Q: What chemical problem does this site on the Clostridium protein YjcQ pose?

A: It combines exposed backbone, which needs precisely placed hydrogen-bond partners, with nonpolar side chains and charged neighbours. The binder, a nanobody, must accommodate all three. The structures and changes in binding described here are computed, not measured.

Q: The target sequence is: MNKNFKEIMIKVLKDIGEGKEPKYNRYSVSEGYFSSILDYIRNKDFARGMSVIRSSKTSSERVSGYMNPYLTRSGVTYLNKNI

The starting nanobody is: QVQLVESGGGLVQAGGSLRLSCAASGRTSGIRIMGWFRQAPGKEREIVGAIRLSTGSTYYADSVRGRVTISRDYAQNTVYLQMNSLKPEDTAVYYCAALFPNMALSEVEEDDFDYWGQGTQVTVSS

Predicted complex (target, then binder):
Amino acid sequence: MNKNFKEIMIKVLKDIGEGKEPKYNRYSVSEGYFSSILDYIRNKDFARGMSVIRSSKTSSERVSGYMNPYLTRSGVTYLNKNI
Amino acid sequence: QVQLVESGGGLVQAGGSLRLSCAASGRTSGIRIMGWFRQAPGKEREIVGAIRLSTGSTYYADSVRGRVTISRDYAQNTVYLQMNSLKPEDTAVYYCAALFPNMALSEVEEDDFDYWGQGTQVTVSS
């Protein structure tokens, strides 16, 4: 994971922990890049409560947004070690 | 700072019901989760359940599932613990606690909570 990706992901996790809805334009990134960050967060189980869409072409799932997201213990632990 | 005050404890016969209240005051805007805990004589304090204030979602420990309900009065910064079908083993001091990080309800532990009430005694007689 590159340094810029990690920095933005940490900001997203902090916002989730503070009960703020993370939105791509708050972090000055494209929707696609933001979706990649949310996919990583979901795959690492750092947070839950995200919207997921399924690709009809590949049957893969992608995070497309959020609906009342919250941190897991893994997410809280990760933040504590990286802030 | 935040102050939490429990009320509604007392003596009740087995099979009875009791409703506890926890009023939060002070700088309460940062509270995301409220928890109910209990400590029976000679035992460690254990979780009873928790509620996410933003959604009303709840979690209950297996030992009380089906017998307790946690609810909130969003406007009054108050949460409630309704206990039904009380048993002598429910005898304990009951505490409410507040947690600031917005985290998973099923993963909260005693050490996560930032503020605690003084506790209220519940005694269930046979």

Numbering sequentially along each chain, without an antibody scheme, how do they meet?

A: Mostly through the binder's CDR3, which lies against the target's Gly17 and its stretch from Pro69 to Val76. Each trial modifies the working design, the best so far.

Q: Does R52V, in CDR2, bring about stronger predicted binding than the starting design has?

A: No, predicted binding weakens. The binder's Arg52 rests against the target's Tyr70, and with valine no reliable pose emerges. A short, branched side chain probably cannot reach the ring.

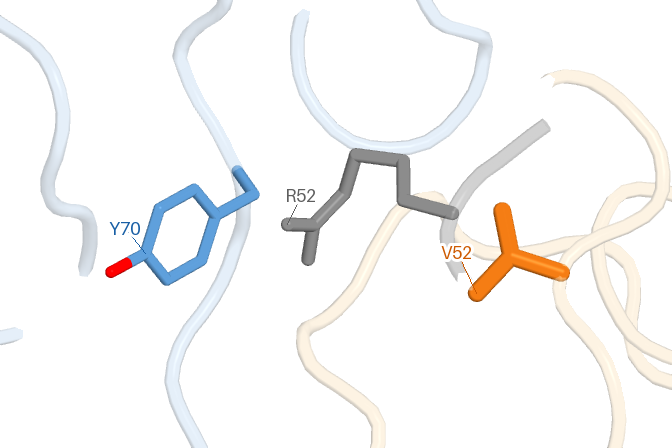
R52V near the target's Tyr70, with the old side chain gray, the new one orange and target residues blue. The close-ups each come from a single predicted structure, whose polar contacts are dashed; a bond that most other predictions lack is treated as absent in the text.

Q: Can you tell me whether N102R, in CDR3, improves or worsens binding?

A: It is predicted to worsen it. The binder's Asn102 makes backbone-to-backbone hydrogen bonds with the target's Gly17 and Leu71, and also bonds to the backbone of Pro69. The arginine variant has no dependable placement, perhaps because it is too long for this spot.

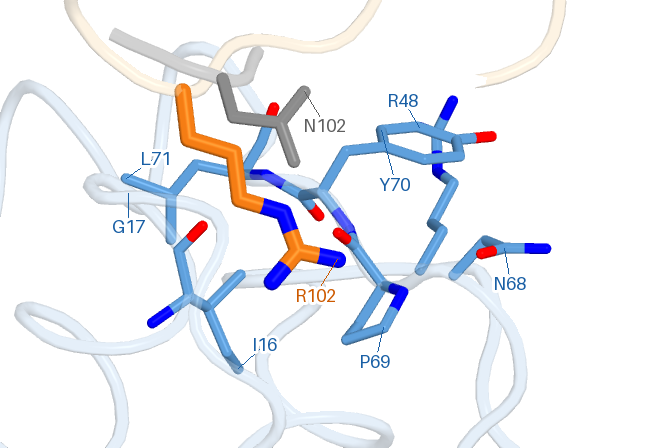
N102R laid onto the earlier pose, near the target's Gly17, Pro69 and Leu71.

Q: Tell me if E107G, also in CDR3, compromises binding.

A: Yes, in the prediction. The binder's Glu107 lies against the target's Thr72 and Arg73 and hydrogen-bonds with the latter. Glycine removes the side chain and may loosen the loop, leaving the pose uncertain.

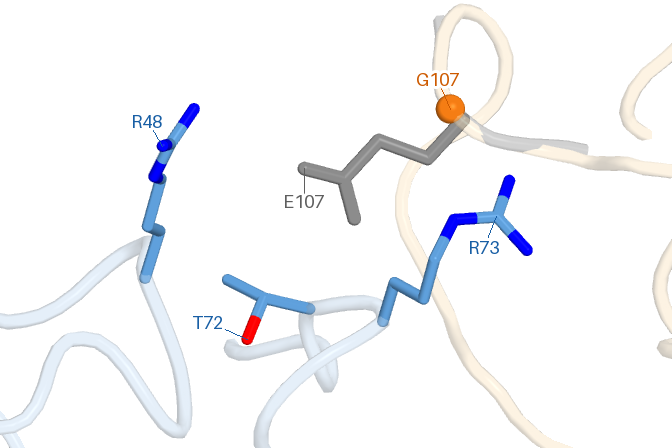
R48, Thr72 and Arg73 of the target around the E107G replacement.

Q: Does R32N, in CDR1, strengthen binding?

A: Yes, stronger binding is predicted, and it enters the working design. The binder's Arg32 lay against the target's Glu18 and bonded to its backbone, whereas asparagine only grazes that area. The binder's Glu107 loses its packing, but Asn102 gains a hydrogen bond to the target's Ile16 backbone and contact with Gly19. The smaller residue may let CDR3 settle closer there.

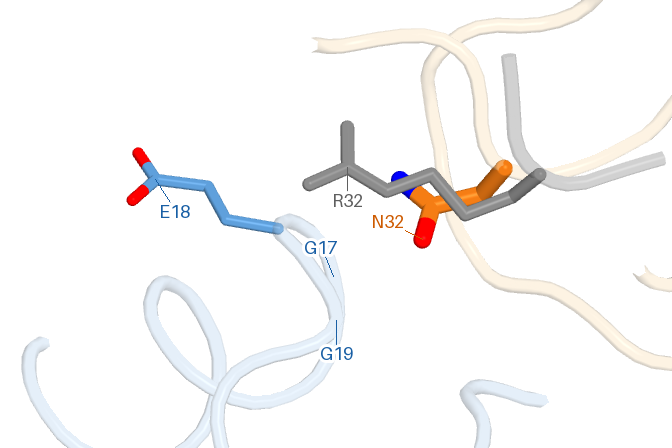
R32N beside the target's Gly17, Glu18 and Gly19.

Q: Does N32H then improve or worsen binding?

A: It worsens predicted binding, so asparagine stays. Histidine restores the packing and hydrogen bond with the target's Glu18, but the binder's Asn102 loses touch with Gly19. As with arginine, bulk here seems to cost a neighbour's fit.

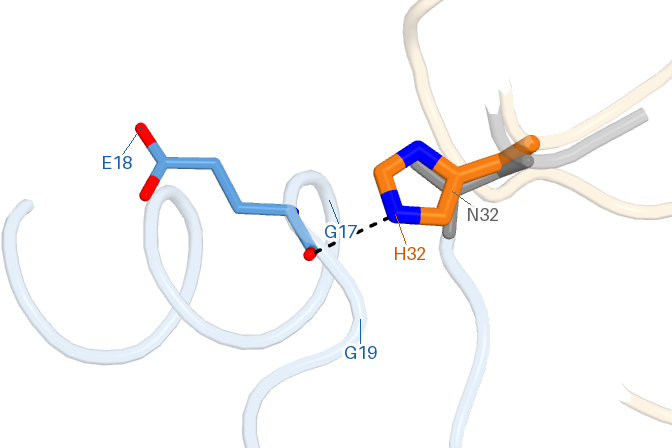
N32H beside the target's Gly17, Glu18 and Gly19.

Q: Tell me if N102T and A104T together, both in CDR3, compromise binding.

A: Yes, predicted binding falls sharply. The binder's Asn102 and Ala104 both pair with the target's Leu71 backbone and touch Tyr70, and the variant finds no convincing pose. Branched threonines may distort that pairing, though neither can be blamed individually.

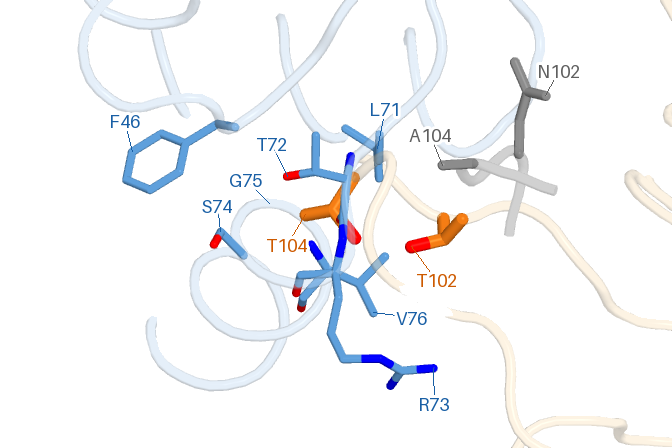
N102T and A104T laid onto the earlier pose, near the target's Leu71, Thr72 and Arg73.

Q: Does R52N give stronger binding than the working design?

A: No, predicted binding is much weaker, with no trustworthy pose. Polar asparagine, like nonpolar valine, fails to substitute, suggesting that the target's Tyr70 needs arginine's reach or its flat, charged tip.

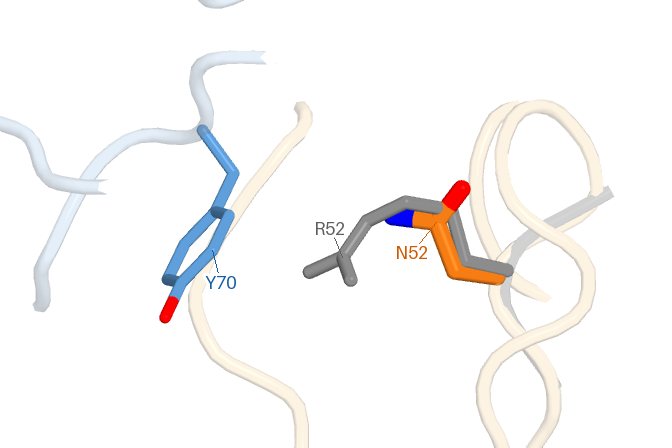
R52N laid onto the earlier pose, near the target's Tyr70.

Q: Can you tell me whether S54D, in CDR2, helps or hurts?

A: It hurts predicted binding badly and leaves the pose unresolved. The binder's Ser54 has no lasting target contact, so the contacts do not explain this.

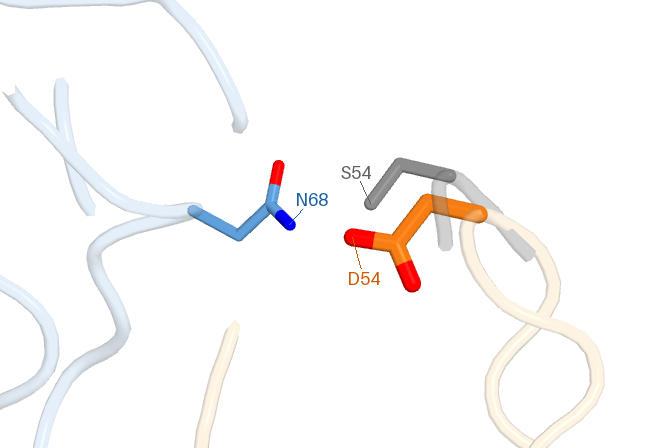
S54D near the target's Asn68.

Q: Does F100K, in CDR3, compromise binding?

A: It doesn't; it strengthens predicted binding and is kept. Phenylalanine and lysine both merely brush the target's Gly17, but the binder's Glu107 regains its packing against Arg73. The benefit may be indirect, through the loop's shape.

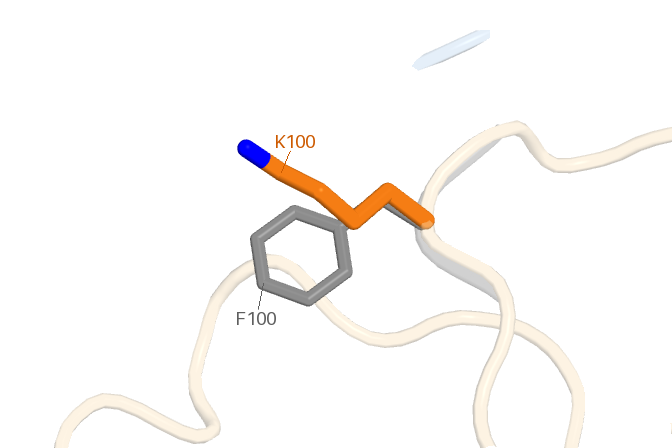
F100K, with no target residue close enough to draw.

Q: Does E107R bring about stronger binding?

A: No, predicted binding weakens greatly. Glutamate packs and hydrogen-bonds with the target's Arg73, while the arginine variant cannot be placed reliably. Glycine also lost ground, so the glutamate side chain seems useful, and a positive charge probably adds repulsion.

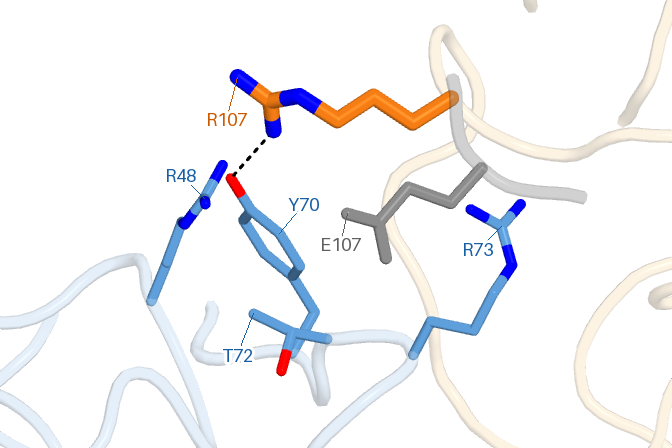
E107R near the target's Arg48, Thr72 and Arg73.

Q: Does E110P, further along CDR3, improve or worsen binding?

A: Neither; it looks neutral in the prediction and is not kept. Neither glutamate nor proline holds a target contact here.

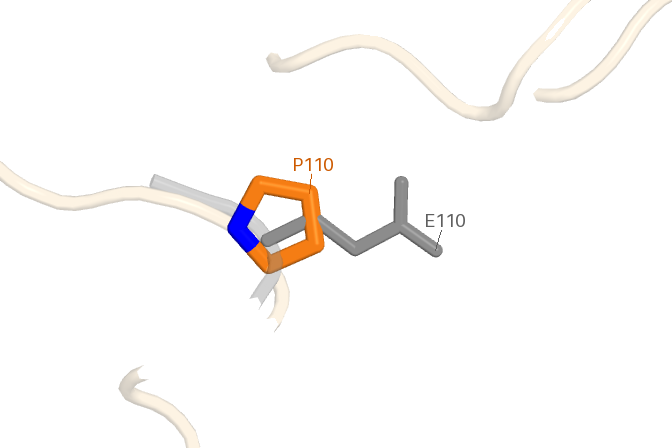
E110P, with no target residue close enough to draw.

Q: Tell me if the neighbouring E109V compromises binding.

A: No, predicted binding is about the same, and glutamate stays. Both residues only skim the target's Arg73, so this charge appears dispensable.

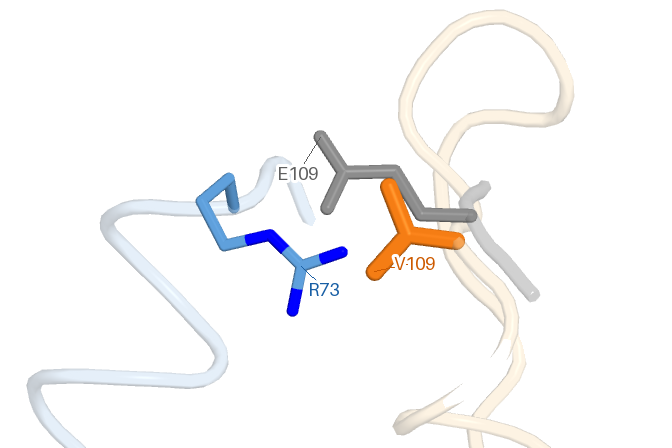
E109V near the target's Arg73.

Q: Do G30T in CDR1 and P101I in CDR3 together strengthen binding?

A: Yes, much stronger binding is predicted, and both join the working design. The binder's Pro101 hardly reached the target's Gly17, whereas isoleucine nestles against Leu71 and Val76. Binder position 30 has no steady contact before or after, though Asn32 now bonds to the target's Glu18 backbone. Covering nonpolar surface is a plausible cause, but the two replacements are not tested separately.

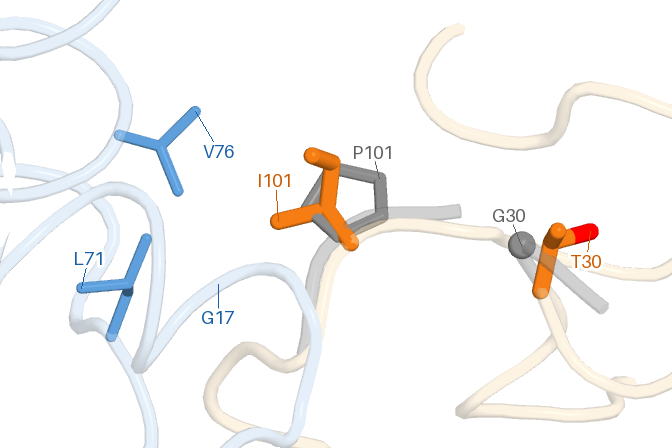
G30T and P101I, with the target's Gly17, Leu71 and Val76.

Q: Can you tell me whether M103S, in CDR3, improves or worsens binding?

A: It worsens predicted binding. The binder's Met103 covers the target's Leu71 and Val76, while small, polar serine scarcely reaches them, presumably leaving that patch exposed.

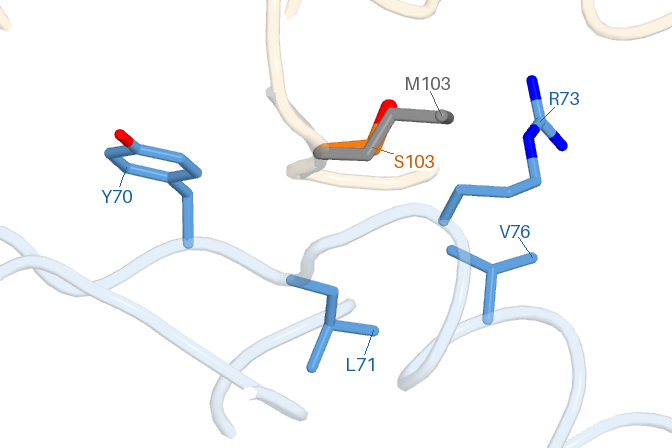
M103S near the target's Tyr70, Leu71 and Val76.

Q: Does A104F compromise binding?

A: Yes, severely, by prediction. Phenylalanine keeps alanine's backbone bond to the target's Leu71 and its contact with Tyr70, and also reaches Arg48. The contacts alone do not explain the loss, though the ring may crowd the site.

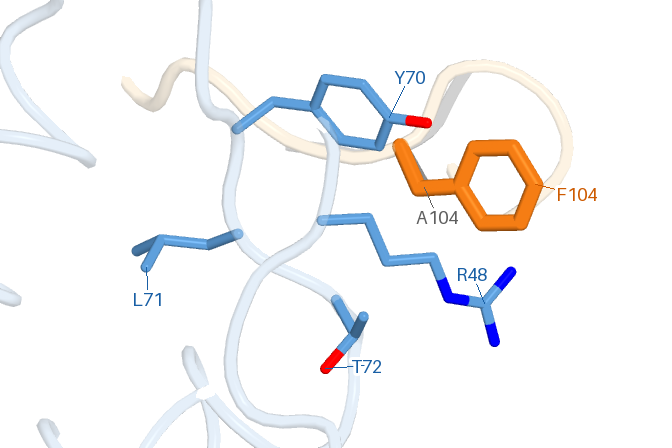
A104F among the target's Arg48, Tyr70, Leu71 and Thr72.

Q: Does M103D strengthen binding?

A: No, predicted binding drops steeply, and no credible pose remains. Like serine, aspartate lacks methionine's nonpolar reach, and it would also put a charge against the target's Leu71 and Val76, which is probably costly.

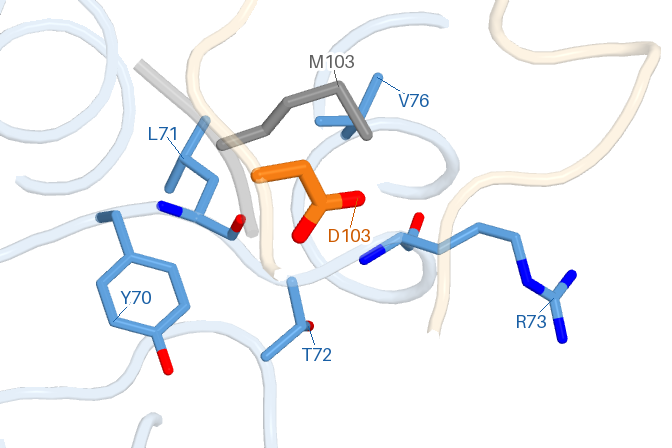
M103D near the target's Leu71, Arg73 and Val76.

Q: Which design is best overall?

A: The one carrying G30T, R32N, F100K and P101I, which has a confidently modelled interface and is predicted to bind far better than the start.

Its sequence is: QVQLVESGGGLVQAGGSLRLSCAASGRTSTINIMGWFRQAPGKEREIVGAIRLSTGSTYYADSVRGRVTISRDYAQNTVYLQMNSLKPEDTAVYYCAALKINMALSEVEEDDFDYWGQGTQVTVSS

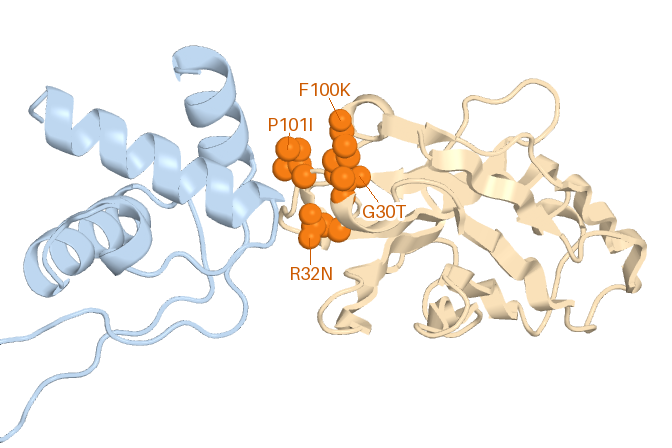
The final complex, with the target pale blue, the binder pale orange and the changed side chains as orange spheres.

Q: What does this target want from a binder?

A: The predictions favor a CDR3 that pairs with exposed target backbone, using a compact asparagine at binder position 102 and a small alanine at 104. Beside these, nonpolar Ile101 and Met103 cover the target's Leu71 and Val76. Binder Glu107 and Asp112 meet the target's Arg73, with Asp112 forming a salt bridge, although that position is never varied. Outside CDR3, the predictions favor the binder's long Arg52 against the target's Tyr70 and a modest Asn32 beside Glu18. Lysine is preferred to phenylalanine at binder position 100, while 109 and 110 tolerate the replacements tried.

The things to avoid in the binder are bulk at 32, 102 and 104, short side chains at 52, small polar or acidic ones at 103, aspartate at 54, and glycine or a positive charge at 107.